Shaping a nanobody to Immunity protein 30

A tryptophan stands out at the modelled binding site of Immunity protein 30 from Lachnospiraceae, on a helix that also presents asparagines and an arginine. Neighbouring helices and loops complete a surface that mixes hydrophobic and polar side chains. All structures and binding outcomes here are computational estimates, and none has been measured.

The target sequence is: MKYYKELTAAIISEDFYLTDEIISKIKTEDDSIEYVTMILTFMENNPDIDYGMPGPIVHYVEKYYQSGYEQLLHESVIRKPTVHTLWMFNRVINGSDKPEKEKYLSSLKEISNNIGNVGVIHI

The starting nanobody is: QVQLVESGGGLVQPGGSLRLSCAASGFTISRYSMYWVRQAPGKGPEWLSHMIGLLGIKKYTDSVKGRFTISRDNAKNTLYLQMNSLKPDDTAVYYCVADLGVGPGAYYWGQGTQVTVSS

Here is the predicted structure of the unmutated complex.
Amino acid sequence: MKYYKELTAAIISEDFYLTDEIISKIKTEDDSIEYVTMILTFMENNPDIDYGMPGPIVHYVEKYYQSGYEQLLHESVIRKPTVHTLWMFNRVINGSDKPEKEKYLSSLKEISNNIGNVGVIHI
Amino acid sequence: QVQLVESGGGLVQPGGSLRLSCAASGFTISRYSMYWVRQAPGKGPEWLSHMIGLLGIKKYTDSVKGRFTISRDNAKNTLYLQMNSLKPDDTAVYYCVADLGVGPGAYYWGQGTQVTVSS
Repeated sequence: MKYYKELTAAIISEDFYLTDEIISKIKTEDDSIEYVTMILTFMENNPDIDYGMPGPIVHYVEKYYQSGYEQLLHESVIRKPTVHTLWMFNRVINGSDKPEKEKYLSSLKEISNNIGNVGVIHI
Repeated sequence: QVQLVESGGGLVQPGGSLRLSCAASGFTISRYSMYWVRQAPGKGPEWLSHMIGLLGIKKYTDSVKGRFTISRDNAKNTLYLQMNSLKPDDTAVYYCVADLGVGPGAYYWGQGTQVTVSS
């Protein structure tokens, strides 16, 4: 990944303009689903960073909607859920058709039962 | 057909309390992320609090943490903002916002309700 170091530094800085500029270079020069996997792993390990609402990296990963993003995000929230990736997952659930939606809702219920102190109120 | 209708705004003294309501129609609020956003005169919008859809996880910006509480009543399809220890700086139009997710997802905004904190 050509832009891994620059992207992670920009994300940590919470400079959304810089992050979006680097994302534009990735889209043009090095666009790959490997960045989606990297971003999700980064979010798992950095739950307290402000990624925006949605912000540039969420917009980038959601470009892979119906192209592998849903499965990678589903695996991420099962592996290591965070408030932000659970927010991203809720967006995927709302866009999903009945068979996939039921699968994701079942996983979300299980995640909710295992989280403990995340402040989940009810589904 | 999505509608969000805020109510409960008004004039209140510093230190007072208000409860804002947002009645939603055309969708089930328990499935979608919902937000309270305020806009004071001459300022940009401030995203105060949100409730992450199906899990109901609550988040607050630092300026209101400890004073404001977001909640919902799923049977009434209504979102609430309980506002305590109000300050003059809390004077703004308060909006309820819904996030409909990926795909054709867009933020839907209510009309807003005015809150004025003044002696």

Both chains are numbered sequentially, without an antibody numbering scheme. In CDR1 of the binder, R31 hydrogen bonds through its backbone to target N90 and N94, and Y35 bonds to the tryptophan, W87. CDR2 lays hydrophobic side chains over target V83, L86, L105 and L108, while D99 in CDR3 forms a salt bridge with target R91. Each step makes its swaps in the reference, the best design so far, and is compared with it. Swapped residues always belong to the binder.

In step 1, Y32L with V102Y yields a binder predicted to grip the target less firmly than the reference. Y32 in CDR1 rests against target N94, and V102 in CDR3 sits among target E62, Y65, R91 and V92. The variant cannot be placed reliably, so the contacts do not reveal which swap is responsible.

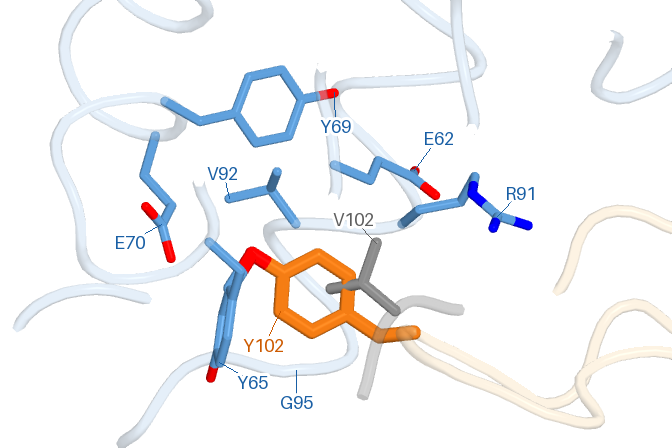
V102Y is shown near target E62, Y65 and R91, with the old side chain gray, the new one orange and target residues blue. Here and below, any dashes link polar atoms that lie close in one sampled model; the discussion ignores those that don't recur across predictions.

Step 2 pairs G53H and L55F in CDR2, and the variant's computed binding roughly parallels the reference. H53 adds a hydrogen bond to target N90, but F55 keeps only target L86, giving up L108 and S112. Hydrogen bonds are also gained and lost nearby, and the changes may cancel. Neither swap is kept.

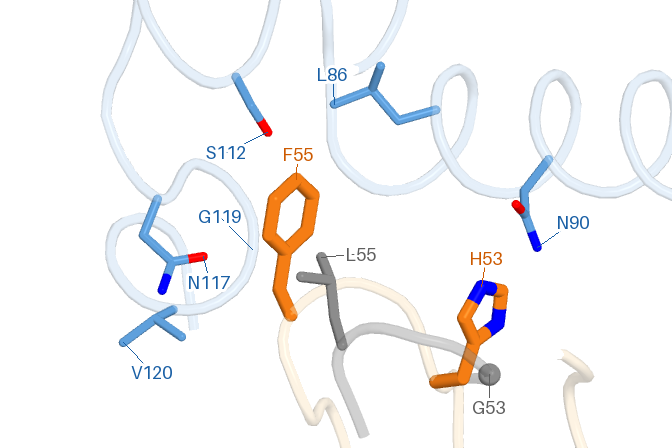
L55F and G53H are shown near target L86 and N90, with the old binder overlaid on the new pose.

Introduced in step 3, L54F and G103P give an improved predicted affinity. In CDR2, F54 retains the leucine's backbone bond to target N90 and its contacts with L105 and L108, while the larger ring also lies against N90 and I93. In CDR3, where the glycine had no lasting contact, P103 meets target Y65 and G95 and may stiffen the loop. Either could account for the gain, and both enter the reference.

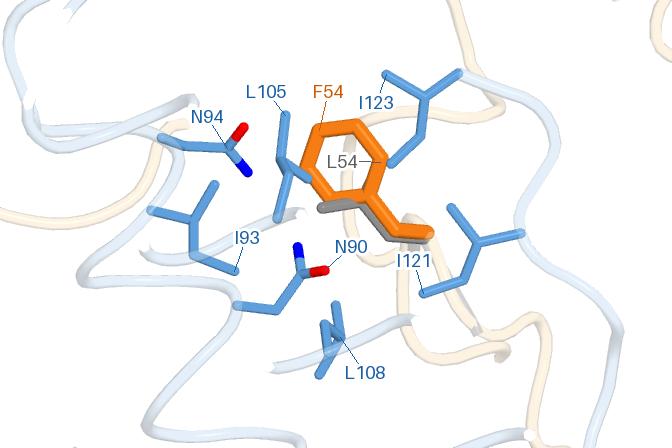
L54F is shown among target N90, I93, L105 and L108.

In step 4, the variant with Y32P and P103H is expected to bind less tightly than the reference. P32 only grazes target N94, where the tyrosine rested, and H103 loses the proline's hold on Y65 and G95. Binder V102 also loses its backbone bonds to target Y65 and R91, suggesting that CDR3 has loosened.

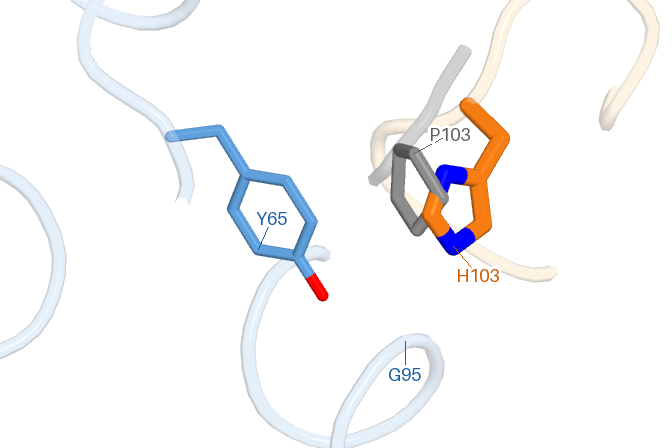
P103H is shown beside target Y65 and G95.

With I52Y in step 5, the predicted affinity falls sharply. I52 in CDR2 nestles against target V83, W87 and N90, and with tyrosine there no dependable binding mode emerges. The ring is probably too bulky for a position so close to the helix.

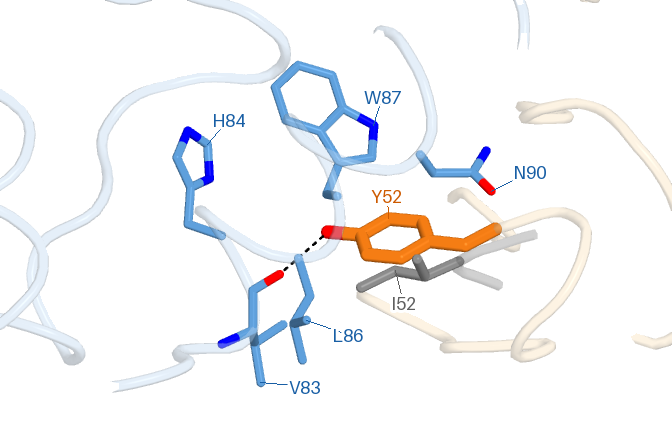
I52Y is shown near target V83, W87 and N90.

Once G53P and F54Y are introduced in step 6, the modelled interaction weakens greatly. P53 leans on target N90, but Y54 keeps only L105 and L108, losing I93 and the backbone bond to N90. Binder R31 loses its backbone bonds too. Proline may distort the CDR2 turn, or the hydroxyl may suit the hydrophobic patch poorly.

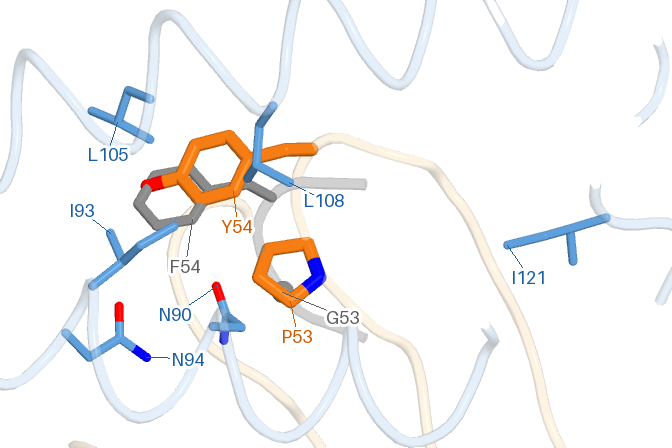
F54Y and G53P are shown near target N90, I93, L105 and L108.

In step 7, I52R with F54Y yields a binder predicted to grip far less firmly. Both swaps put polar groups where hydrocarbon met the target, around V83 and L105 respectively, and arginine adds length and charge. Without a trustworthy model of the complex, that explanation remains tentative.

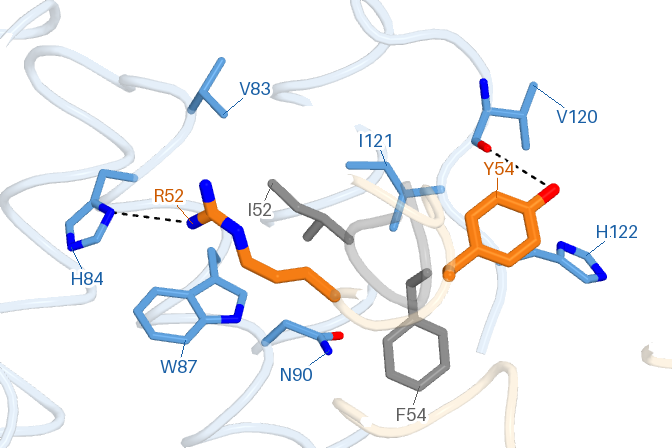
I52R and F54Y are shown with target V83, W87 and N90.

Step 8 makes Y107A in CDR3, and computed binding is about level with the reference. Alanine gives up the tyrosine's contact with target P54, and binder V102 loses its bond to Y65. These contacts apparently contribute little here, though the reference keeps its tyrosine.

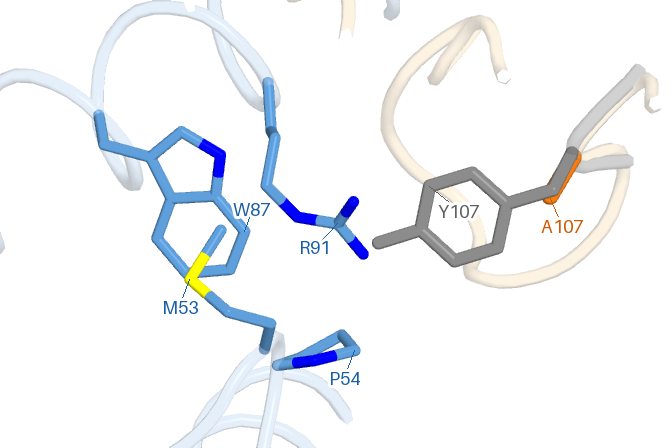
Y107A is shown near target M53 and P54.

Introduced in step 9, I52T and D99E leave the predicted affinity badly compromised. Threonine offers less hydrophobic surface to target V83 and W87, and glutamate lengthens the side chain that paired with R91. Both swaps look modest, yet no convincing complex is found, and their effects cannot be separated.

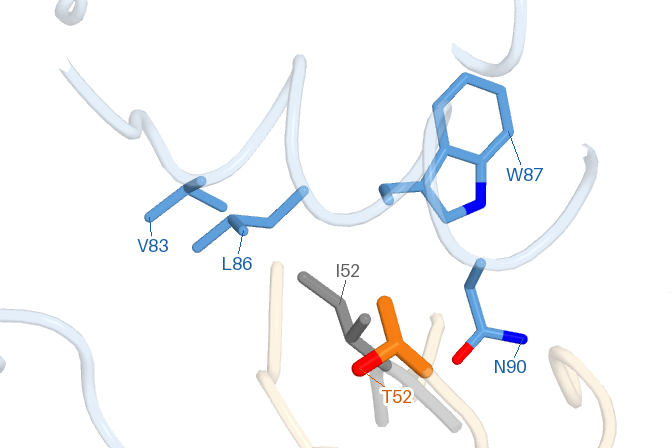
I52T is shown near target V83, L86 and W87.

In step 10, the variant with I52Y and Y107F is expected to bind much less tightly. Its placement is again uncertain. Y107F merely removes a hydroxyl from the ring beside target P54, and I52Y alone is enough for a loss of this size.

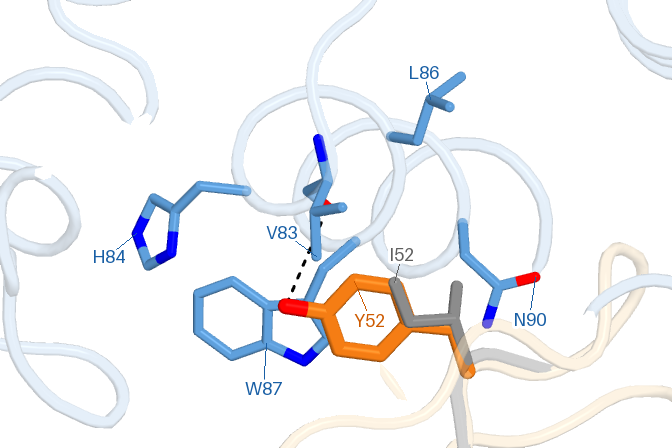
I52Y is shown with target V83, H84 and W87.

With I57L and L100I in step 11, the predicted affinity stays roughly where it was. L57 in CDR2 only brushes target V83, against which the isoleucine sat, and I100 in CDR3 loses a marginal contact with N94. CDR3 trades backbone bonds for new packing, perhaps evenly. The reference is unchanged.

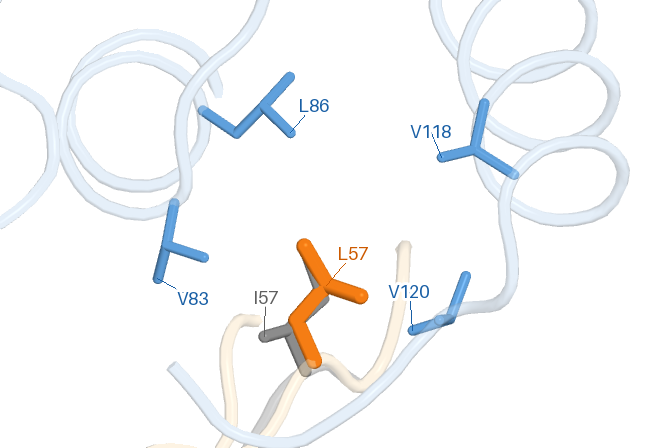
I57L is shown near target V83, L86 and V118.

Once S33A is introduced in step 12, the modelled interaction weakens. Serine and alanine at this CDR1 position both sit just within reach of target W87 and N90, so the contacts do not explain the loss. A polar group may be preferred here.

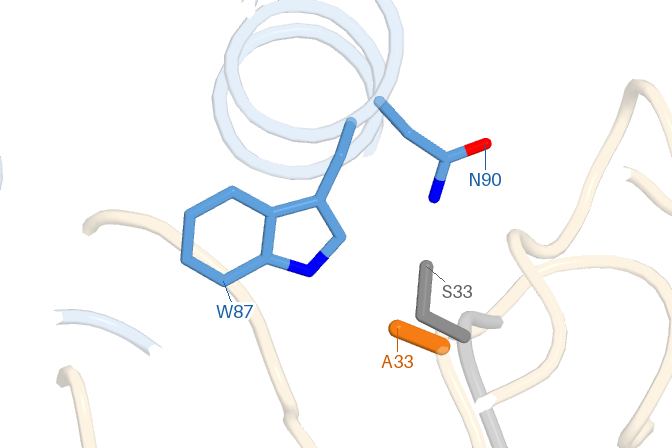
S33A is shown beside target W87 and N90.

In step 13, S33N yields a binder predicted to grip far more firmly. Where serine hardly reached the helix, asparagine hydrogen bonds to the backbone of target W87 and fits against W87 and N90. Binder I52 also gains target L86. The amide seems to supply both the reach and the polarity that alanine lacks, and this variant becomes the reference.

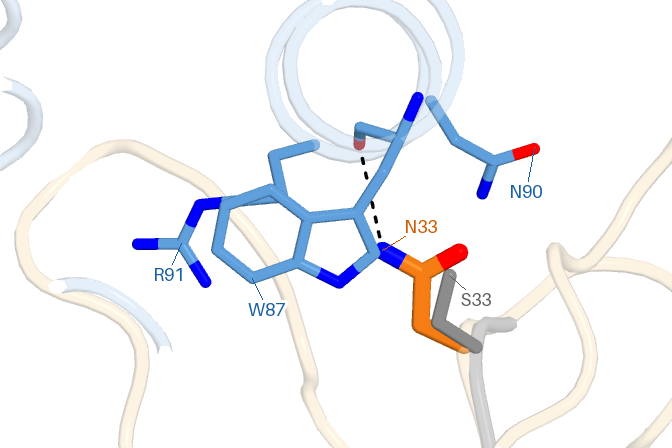
S33N is shown with target W87, N90 and R91.

Step 14 combines V102P and G105F in CDR3, and the variant's computed binding outperforms the reference. P102 lies against target Y65 and G95, giving up the valine's backbone bond to R91. F105 replaces a glycine that made no lasting contact and settles among target P54, V58, H59, E62, W87 and R91. Filling that space is a plausible source of the gain, although neither swap is tested alone. Both are carried forward.

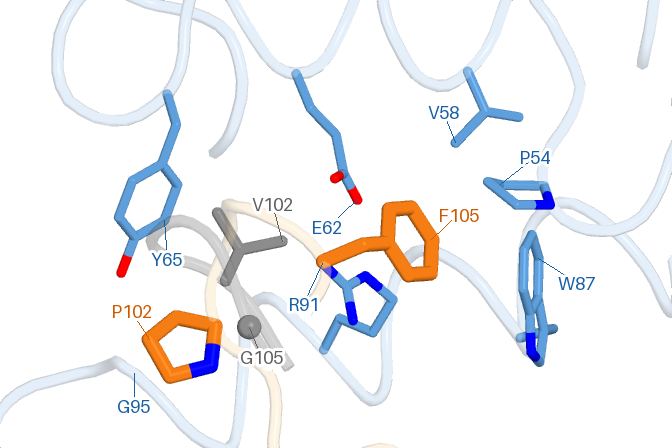
V102P and G105F are shown among target P54, V58, E62, Y65 and W87.

Introduced in step 15, L55Y and P104H give a severely compromised predicted affinity. Y55 keeps target L86 and L108, adds S112 and I121, and bonds to the backbone of L108. In CDR3, however, H104 stays clear of the target, where the proline skimmed R91. P103 loses target E62 and Y65, and F105 loses P54. The disturbed loop may outweigh the new contacts.

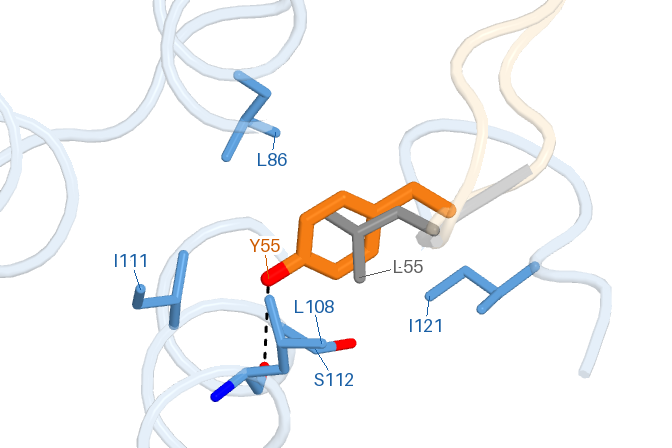
L55Y is shown near target L86, L108, S112 and I121.

In step 16, the variant with P103L and F105L is expected to bind less tightly. L103 preserves the contacts with target E62 and Y65, but L105 makes only glancing contact with P54 and R91. Leucine appears too small for the space the ring filled, though lost rigidity at position 103 could also matter.

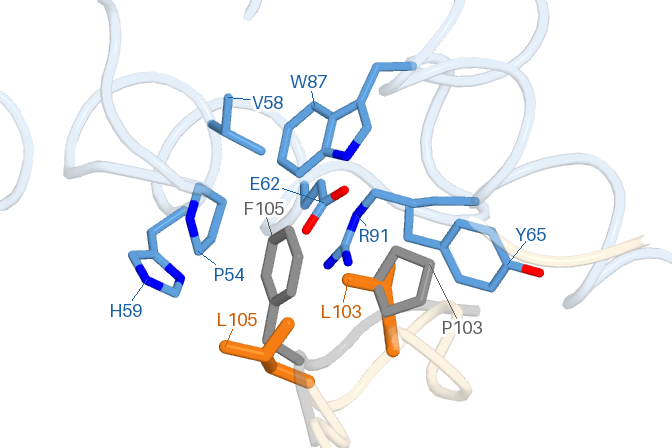
F105L and P103L are shown near target P54, E62, Y65 and R91.

With I52Q and D99Y in step 17, the predicted affinity falls. Q52 hydrogen bonds to target N90 and the backbone of L86 but loses V83, while Y99 exchanges the salt bridge to R91 for a hydrogen bond. Binder F105 slips from target P54 and V58. The new polar contacts seem not to repay the lost packing and charge pairing.

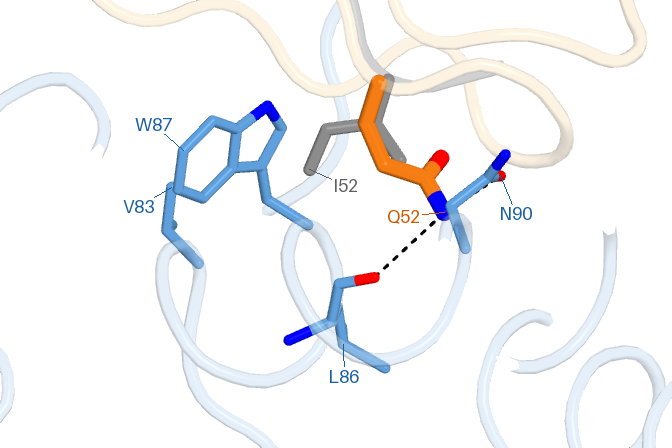
I52Q is shown near target V83, L86, W87 and N90.

Once Y32Q and L55K are introduced in step 18, the modelled interaction weakens markedly. Q32 hydrogen bonds to target N94, but K55 leaves L86 and L108 and only skirts H122. The binder shifts, and I52 loses target L86 and N90. A charge is probably unwelcome on the hydrophobic surface that leucine covered.

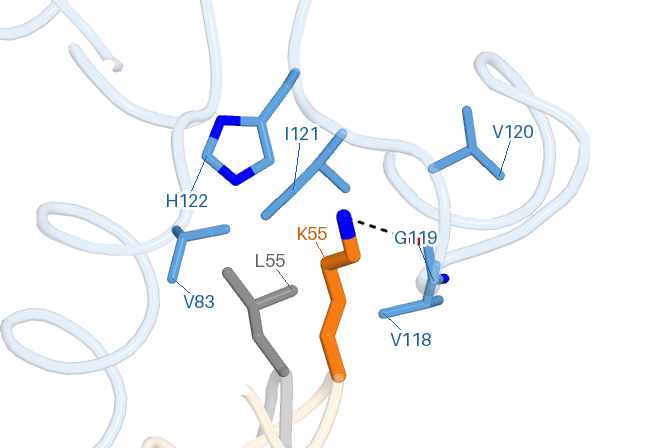
L55K is shown near target V120, I121 and H122, with the old binder overlaid on the new pose.

The best design overall comes from step 14 and carries S33N, L54F, V102P, G103P and G105F. Its interface is modelled with confidence, and it is predicted to bind far better than the starting nanobody.

Its sequence is: QVQLVESGGGLVQPGGSLRLSCAASGFTISRYNMYWVRQAPGKGPEWLSHMIGFLGIKKYTDSVKGRFTISRDNAKNTLYLQMNSLKPDDTAVYYCVADLGPPPFAYYWGQGTQVTVSS

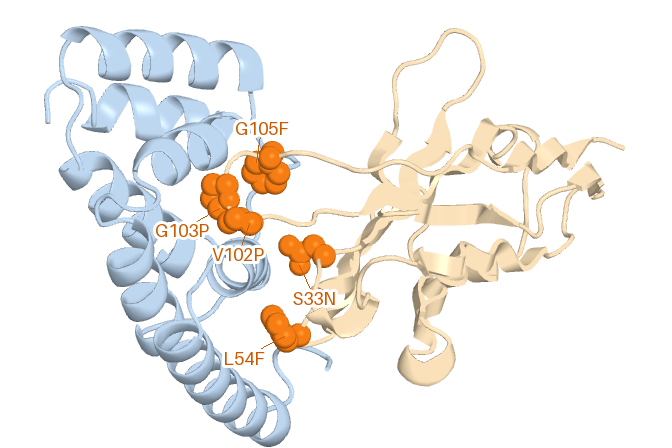
The final complex is shown with the target pale blue, the binder pale orange and the side chains that differ from the start as orange spheres.

For this target, the predictions favor a binder that closely follows the helix bearing W87, N90 and R91. The clearest preferences are asparagine at binder position 33, bonding to the backbone of W87, and a compact hydrophobic isoleucine at 52. Other support comes from paired swaps and is less certain. It favors phenylalanine at 54 against target I93, L105 and L108, phenylalanine at 105 between P54, V58 and W87, and prolines at 102 and 103 beside Y65. The best design also retains Y32 against target N94, L55 over L86 and L108, and D99 paired with R91, whereas the ring at 107 looked dispensable when tested. The predictions argue against alanine at 33 and tyrosine at 52 and, more tentatively, against polar groups at 52 or 54, a charge at 55, and new hydrogen bonds obtained at the expense of hydrophobic packing.